Interviewer: The target is a GyrI-like small molecule binding domain-containing protein from Paenibacillaceae: MEFNFSIVERDEMFLLGIKQVISEDDEEQLYKFFDGIVQDGRYLKLFSSQKENMGEWNIYTSNSQIDGSGNYLFMVATELNHHIDLSKLDGMNLDFMHVLSAKWLTIRVSSHDEMKAVHKRTILDKCIEDLGYRLDFHYNKPIMEFQPIACTQNPPYLDFWMPVQKV

The starting binder is a nanobody: QVQLVESGGGLVQPGGSLRLSCAASGFTLSDASMNWYRQVPGQGLEWVTSINYLGELFYADSVKGRFTVSRDNPKSTVSLQMNSLKPEDTGVYYCMAIIYLGGAFPHWGQGTQVTVSS

Predicted structure:
């Protein structure tokens, strides 16, 4: 399976969203978390703040409290910028994340087989290594997914963003 | 290509019933949690009901006992049986899928209009 990738540099980002600690060994914890924020209204309320359809960021990271525990931090987020109507978020208890300026390997996928494949860590690690890079991962340089918020016939796609350094 | 197509909306009198259908294509229905939302005039979107990837059923308090969600995996359809309809149930009803393939991938249908009026 071949992926279409790019290397890009991007300035810092500020994210507003909902964090959850997830076990690396139990994908169903992620699914249960996501279902929960859908069912309690937080998912829609978060993205209703976007004045224009800017999309959803899904964040995978770690910090010193959970590093080495077999867990990771997941965050479903909107980018915090001038396109956000903060009044739509009144009363929400949201988490904030600062994503540092970094060099990124980006991969766009649009089929379910590709989307499934990029979630297997070993495929991503091989892709980075074959290109002469190594992962530059830490709390403020997370692995990120971008998905447009679409309610139409447009084909779904996902952009994977992986922080990298040239080897 | 993922598609969700809602149908079965219409005009019904208070106390009446409607059955909505969501035809899903482009993914395996058992890999997804399926949700119904409604856009109520003047109130925005609200969650109505879910049938999750495990087949567990969840309902908003405002519809418990009146609405029933079900899923037919071989036919790739999700249905919403709406009984004892009230004027406040009026709105555009959307089917929304969260497809779980290691991550979470939301998709929305186009919506179907339900109008409860005498």

How does it sit on the target?

Designer: Its CDR3 loop lies between the target's helix bearing Tyr31, Phe34 and Asp35 and the helix bearing His112, Met115 and His119, and reaches a strand at Gln147. CDR1 and CDR2 add contacts, while the framework rests against the target's Val38, Gln39 and Leu44. These structures and all outcomes are computed, with nothing measured in a lab. Numbering is sequential along each chain, not an antibody scheme.

Interviewer: What does Ala104 to Pro in CDR3 do?

Designer: Predicted affinity rises, and this variant becomes the reference for comparison. Alanine touches the target's Phe34 and makes a backbone hydrogen bond to Gln147. Proline keeps both, reaches Phe74 and adds a backbone bond to Asn58. Its compact ring probably suits this aromatic patch and may steady the loop.

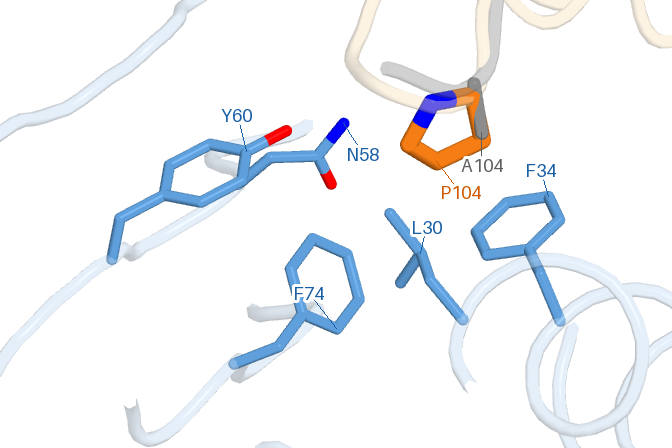
Ala104 to Pro, with the old side chain gray, the new one orange, and target residues including Phe34, Asn58 and Phe74 blue. Throughout, dashed lines are the polar contacts of just the one model drawn; the text counts only contacts that most of the models share.

Interviewer: And Pro106 to Lys, in the same loop?

Designer: It scores above the reference and is carried forward. Proline only leans on the target's Phe34. Lysine keeps that contact, forms a salt bridge with Glu56 and hydrogen bonds to Asn58 and Gln147. A long hydrocarbon stem with a positive tip seems well matched to an aromatic ring beside an acidic, polar patch.

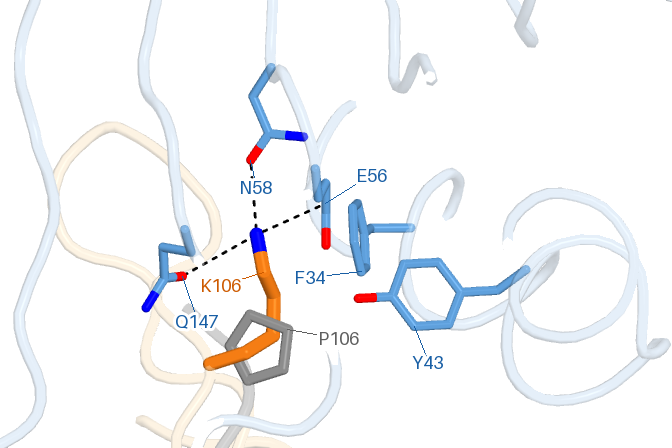
Pro106 to Lys, with the target's Phe34, Glu56, Asn58 and Gln147.

Interviewer: What about Ser50 to Leu in CDR2?

Designer: Predicted affinity is about unchanged, so serine stays. Serine just grazes the target's Gln39, whereas leucine rests against Asp35. A nonpolar side chain presumably gains little from meeting a charged one.

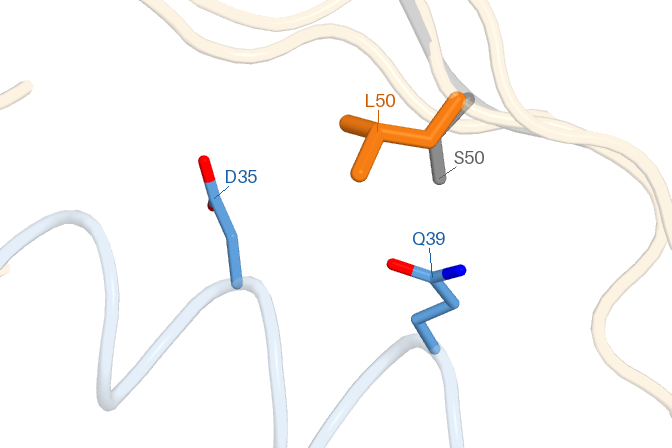
Ser50 to Leu, near the target's Asp35 and Gln39.

Interviewer: What happens with Leu101 to Gly and Gly102 to Pro together in CDR3?

Designer: The pair is computed to be favorable and joins the reference. Before, Leu101 covers the target's His112, Met115 and Lys116, while the binder's Gly102 makes little contact. Afterward, Pro102 lies against the target's Met115, Lys116 and His119 with a backbone hydrogen bond to His112, and Gly101 bonds through its backbone to the target's Tyr31. The packing role thus moves one position along the loop, though neither mutation can be credited alone.

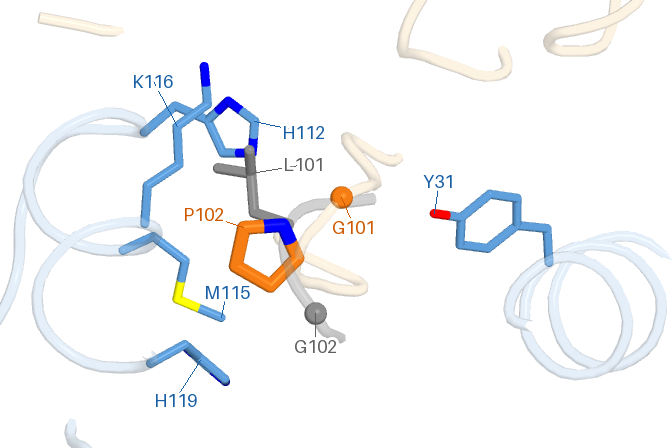
Leu101 to Gly and Gly102 to Pro, with the target's Tyr31, His112, Met115, Lys116 and His119.

Interviewer: How does Pro102 to Leu compare?

Designer: It scores below the reference. Of proline's partners on the target helix, leucine holds only His119. The ring may set a turn that lays the loop against that helix, which a larger, flexible side chain does not reproduce.

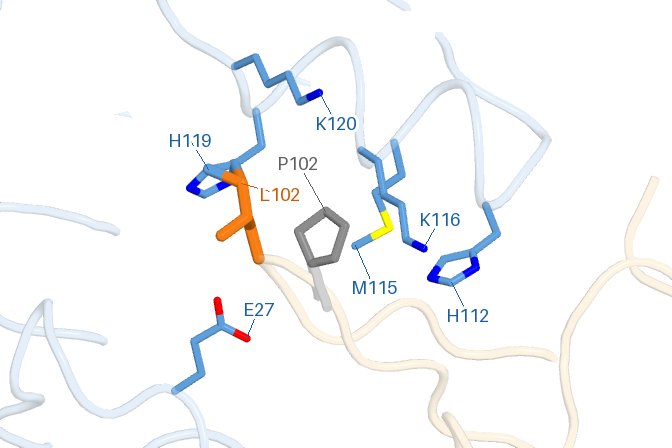
Pro102 to Leu, beside the target's His112, Met115, Lys116 and His119.

Interviewer: Over in CDR1, what does Ser33 to Asp do?

Designer: Predicted affinity falls sharply. Serine hydrogen bonds to the target's Asp35, and aspartate instead puts a negative charge beside it. The binder's Tyr100 also loses its hydrogen bonds to the target's Tyr31 and Asp35, so repulsion probably disturbs the neighboring contacts too.

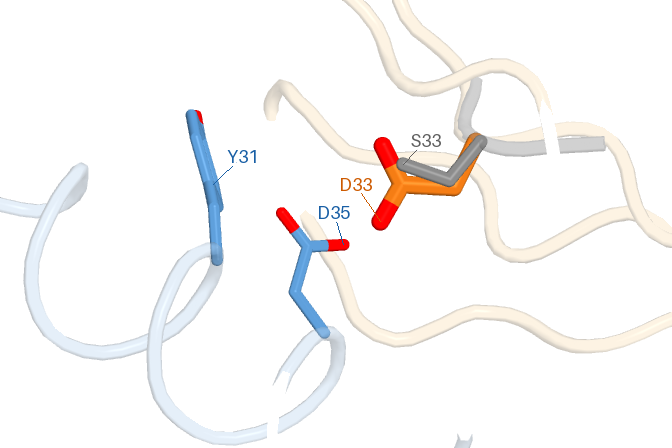
Ser33 to Asp, with the target's Tyr31 and Asp35.

Interviewer: And Gly103 to Leu in CDR3?

Designer: That mutation is computed to be unfavorable. Glycine hardly meets the target, while leucine reaches its Tyr60, His119, Glu145 and Phe160. However, the binder's Pro102 loses contact with the target's Met115 and its bond to His112. The added bulk may shift the loop, costing more than the new contacts return.

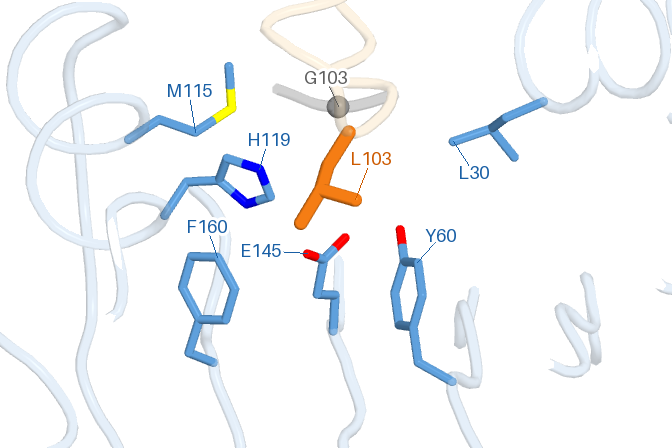
Gly103 to Leu, among the target's Tyr60, His119, Glu145 and Phe160.

Interviewer: What about Ile99 to Val, earlier in that loop?

Designer: It scores about level with the reference, which keeps isoleucine. Both side chains touch the target's His112, so the extra carbon seems dispensable. The loop's backbone bonds to His112 also disappear, a caution against blaming their loss alone in other variants.

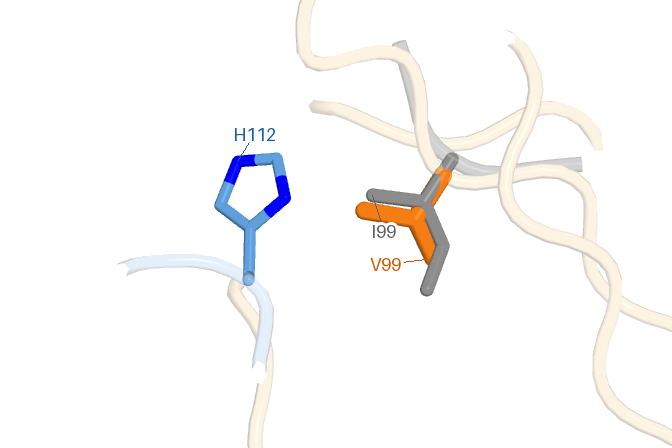
Ile99 to Val, next to the target's His112.

Interviewer: How does Ser33 to Pro fare?

Designer: Predicted affinity falls. Proline still touches the target's Asp35 but has no hydroxyl to donate a hydrogen bond. Together with the aspartate variant, this suggests that losing the donor is costly and adding a like charge is costlier.

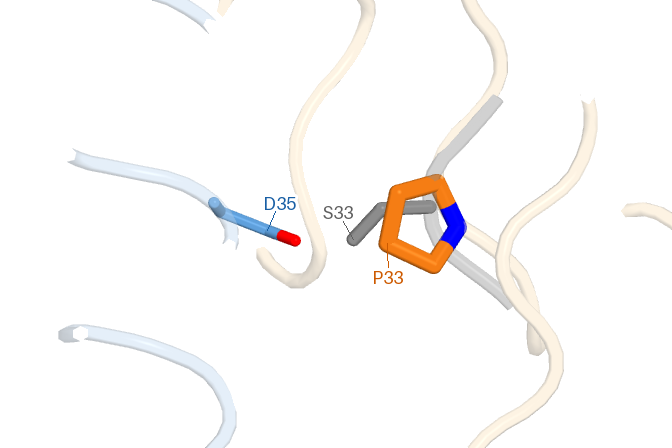
Ser33 to Pro, beside the target's Asp35.

Interviewer: What does Lys106 to Tyr do?

Designer: This variant scores below the reference. Tyrosine lies against the target's Phe34, Tyr43, Glu56 and Gln147, and hydrogen bonds to Tyr43 and Glu56. It gives up the salt bridge and lysine's side-chain bonds to Asn58 and Gln147, and a neutral ring apparently cannot make up for them.

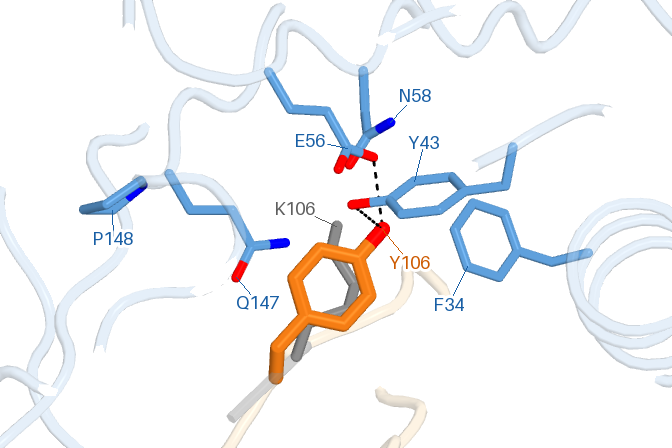
Lys106 to Tyr, with the target's Phe34, Tyr43, Glu56, Asn58 and Gln147.

Interviewer: And Lys106 to Pro, restoring the starting residue?

Designer: The reversal is computed to be unfavorable. Proline retains contact with the target's Phe34 and a backbone bond to Gln147, but the salt bridge to Glu56 and the side-chain hydrogen bonds vanish. Lysine's advantage therefore appears to persist in the remodelled loop.

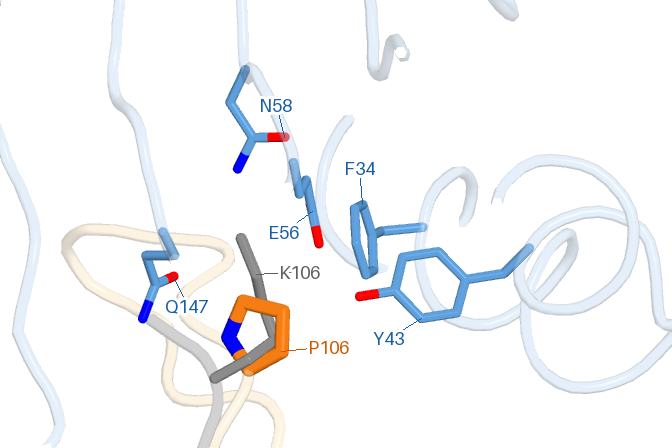
Lys106 to Pro, near the target's Phe34, Glu56, Asn58 and Gln147.

Interviewer: What if Pro102 to Gly accompanies Lys106 to Pro?

Designer: Predicted affinity falls relative to the reference. Gly102 only brushes the target helix that proline packed against, and Pro106 touches the target's Phe34 and Tyr43 without lysine's polar bonds. Since the mutation at 106 is unfavorable by itself, glycine's share is uncertain.

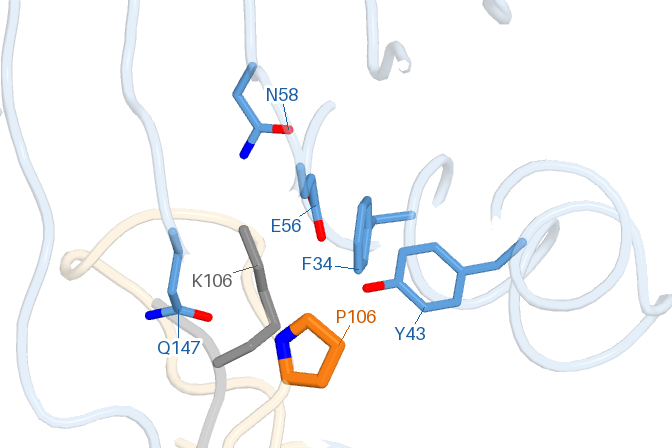
The Lys106 to Pro mutation of this pair, with the target's Phe34, Tyr43 and Glu56.

Interviewer: How about Gly103 to Asp?

Designer: It scores far below the reference. Where glycine makes almost no contact, aspartate hydrogen bonds to the target's Tyr60 and His119 but sits close to the negative Glu145. Given the leucine result, a side chain here seems unwelcome, and charge repulsion probably adds to the penalty.

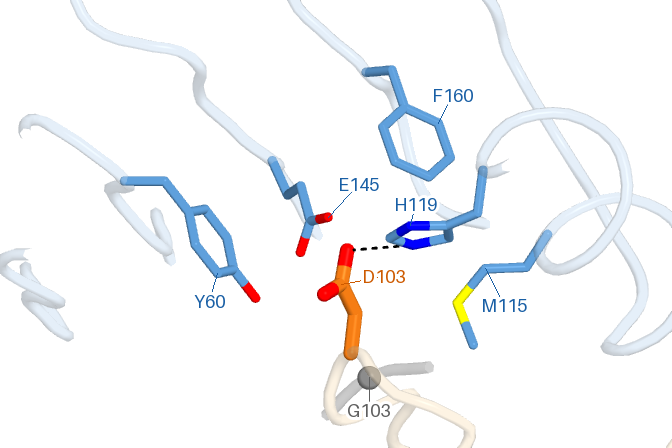
Gly103 to Asp, among the target's Tyr60, His119 and Glu145.

Interviewer: What comes of Tyr100 to His with Pro104 to Ile?

Designer: Together they are computed to be unfavorable. Histidine stays against the target's Tyr31 but loses tyrosine's packing with Phe34 and Asp35, along with its hydrogen bonds to Asp35 and the Tyr31 backbone. Isoleucine keeps the target's Phe34 and trades Phe74 for Leu30 and Tyr31. Either mutation, or both, could be responsible.

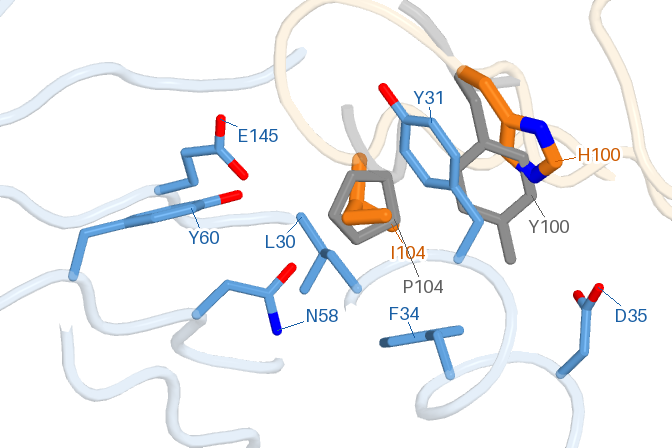
Tyr100 to His and Pro104 to Ile, with the target's Leu30, Tyr31, Phe34 and Asp35.

Interviewer: And Pro104 to Trp on its own?

Designer: Predicted affinity falls steeply. Tryptophan touches the target's Phe34 and Phe74 as proline does, and adds Leu30 and a hydrogen bond to Tyr60, so its own contacts do not explain the drop. Its bulk, or the loss of proline's rigidity, may distort the loop, as the binder's Ile99 also comes away from the target's His112.

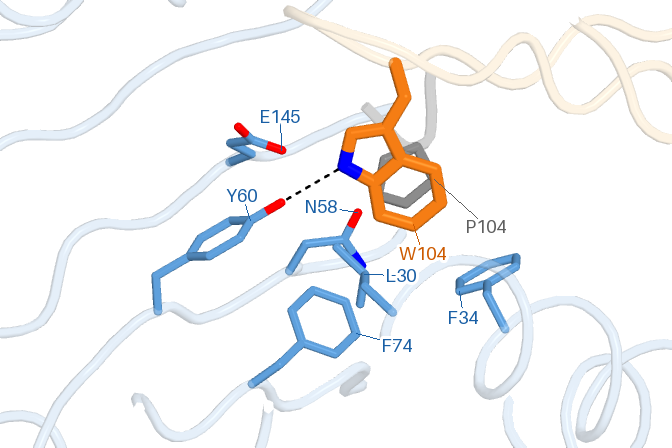
Pro104 to Trp, among the target's Leu30, Phe34, Tyr60 and Phe74.

Interviewer: What does Gly26 to Asp in CDR1 do?

Designer: It is computed to be roughly neutral and is not kept. Glycine only skims the target's His112, and aspartate finds no lasting partner. The position appears too peripheral for this charge to matter.

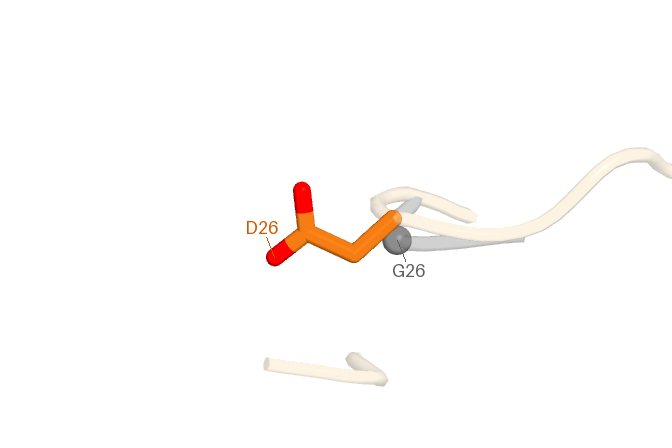
Gly26 to Asp, with no target residue close enough to be drawn.

Interviewer: And Tyr100 to Pro with Phe105 to Val in CDR3?

Designer: That variant scores far below the reference. Proline retains only tyrosine's packing against the target's Tyr31, with none of its hydrogen bonds. Phenylalanine spans the target's Ser111, His112, Gln147 and Leu158, whereas valine meets just Met115. Removing both aromatic rings probably loosens both sides of the loop, though their effects cannot be separated.

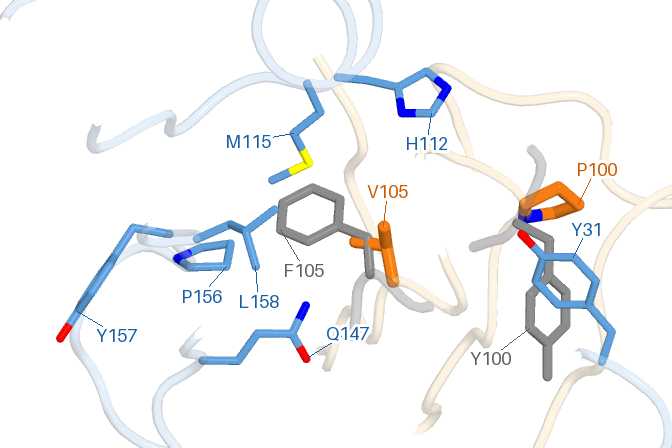
Tyr100 to Pro and Phe105 to Val, with the target's Tyr31, His112, Met115, Gln147 and Leu158.

Interviewer: Which design comes out best overall?

Designer: The one carrying Ala104 to Pro, Pro106 to Lys, Leu101 to Gly and Gly102 to Pro. It scores far above the start, and its interface is predicted with confidence.

Its sequence is: QVQLVESGGGLVQPGGSLRLSCAASGFTLSDASMNWYRQVPGQGLEWVTSINYLGELFYADSVKGRFTVSRDNPKSTVSLQMNSLKPEDTGVYYCMAIIYGPGPFKHWGQGTQVTVSS

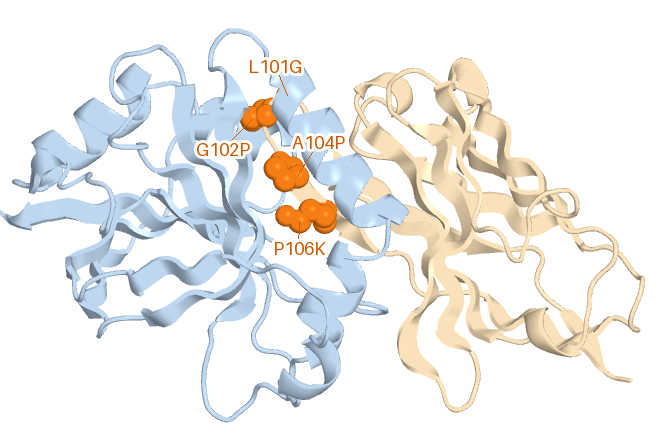
The final complex, with the target pale blue, the binder pale orange and the side chains that differ from the start as orange spheres.

Interviewer: So what does this target want from a binder?

Designer: The predictions favor an interface carried by CDR3. At binder position 106, they favor lysine, whose positive tip reaches the target's Glu56, Asn58 and Gln147. Compact prolines suit position 104, against the target's Phe34 and Phe74, and position 102, alongside glycine at 101, against the target's Met115, Lys116 and His119. They also favor keeping the binder's aromatic Tyr100 and Phe105, although that evidence comes only from paired mutations, and a small hydrogen bond donor at 33 facing the target's Asp35.

They disfavor negative charges beside the target's Asp35 or Glu145, tryptophan's bulk at binder position 104, and replacing glycine at 103, even when the new side chain adds contacts. The mutations seen at binder positions 26, 50 and 99 make little difference to predicted affinity.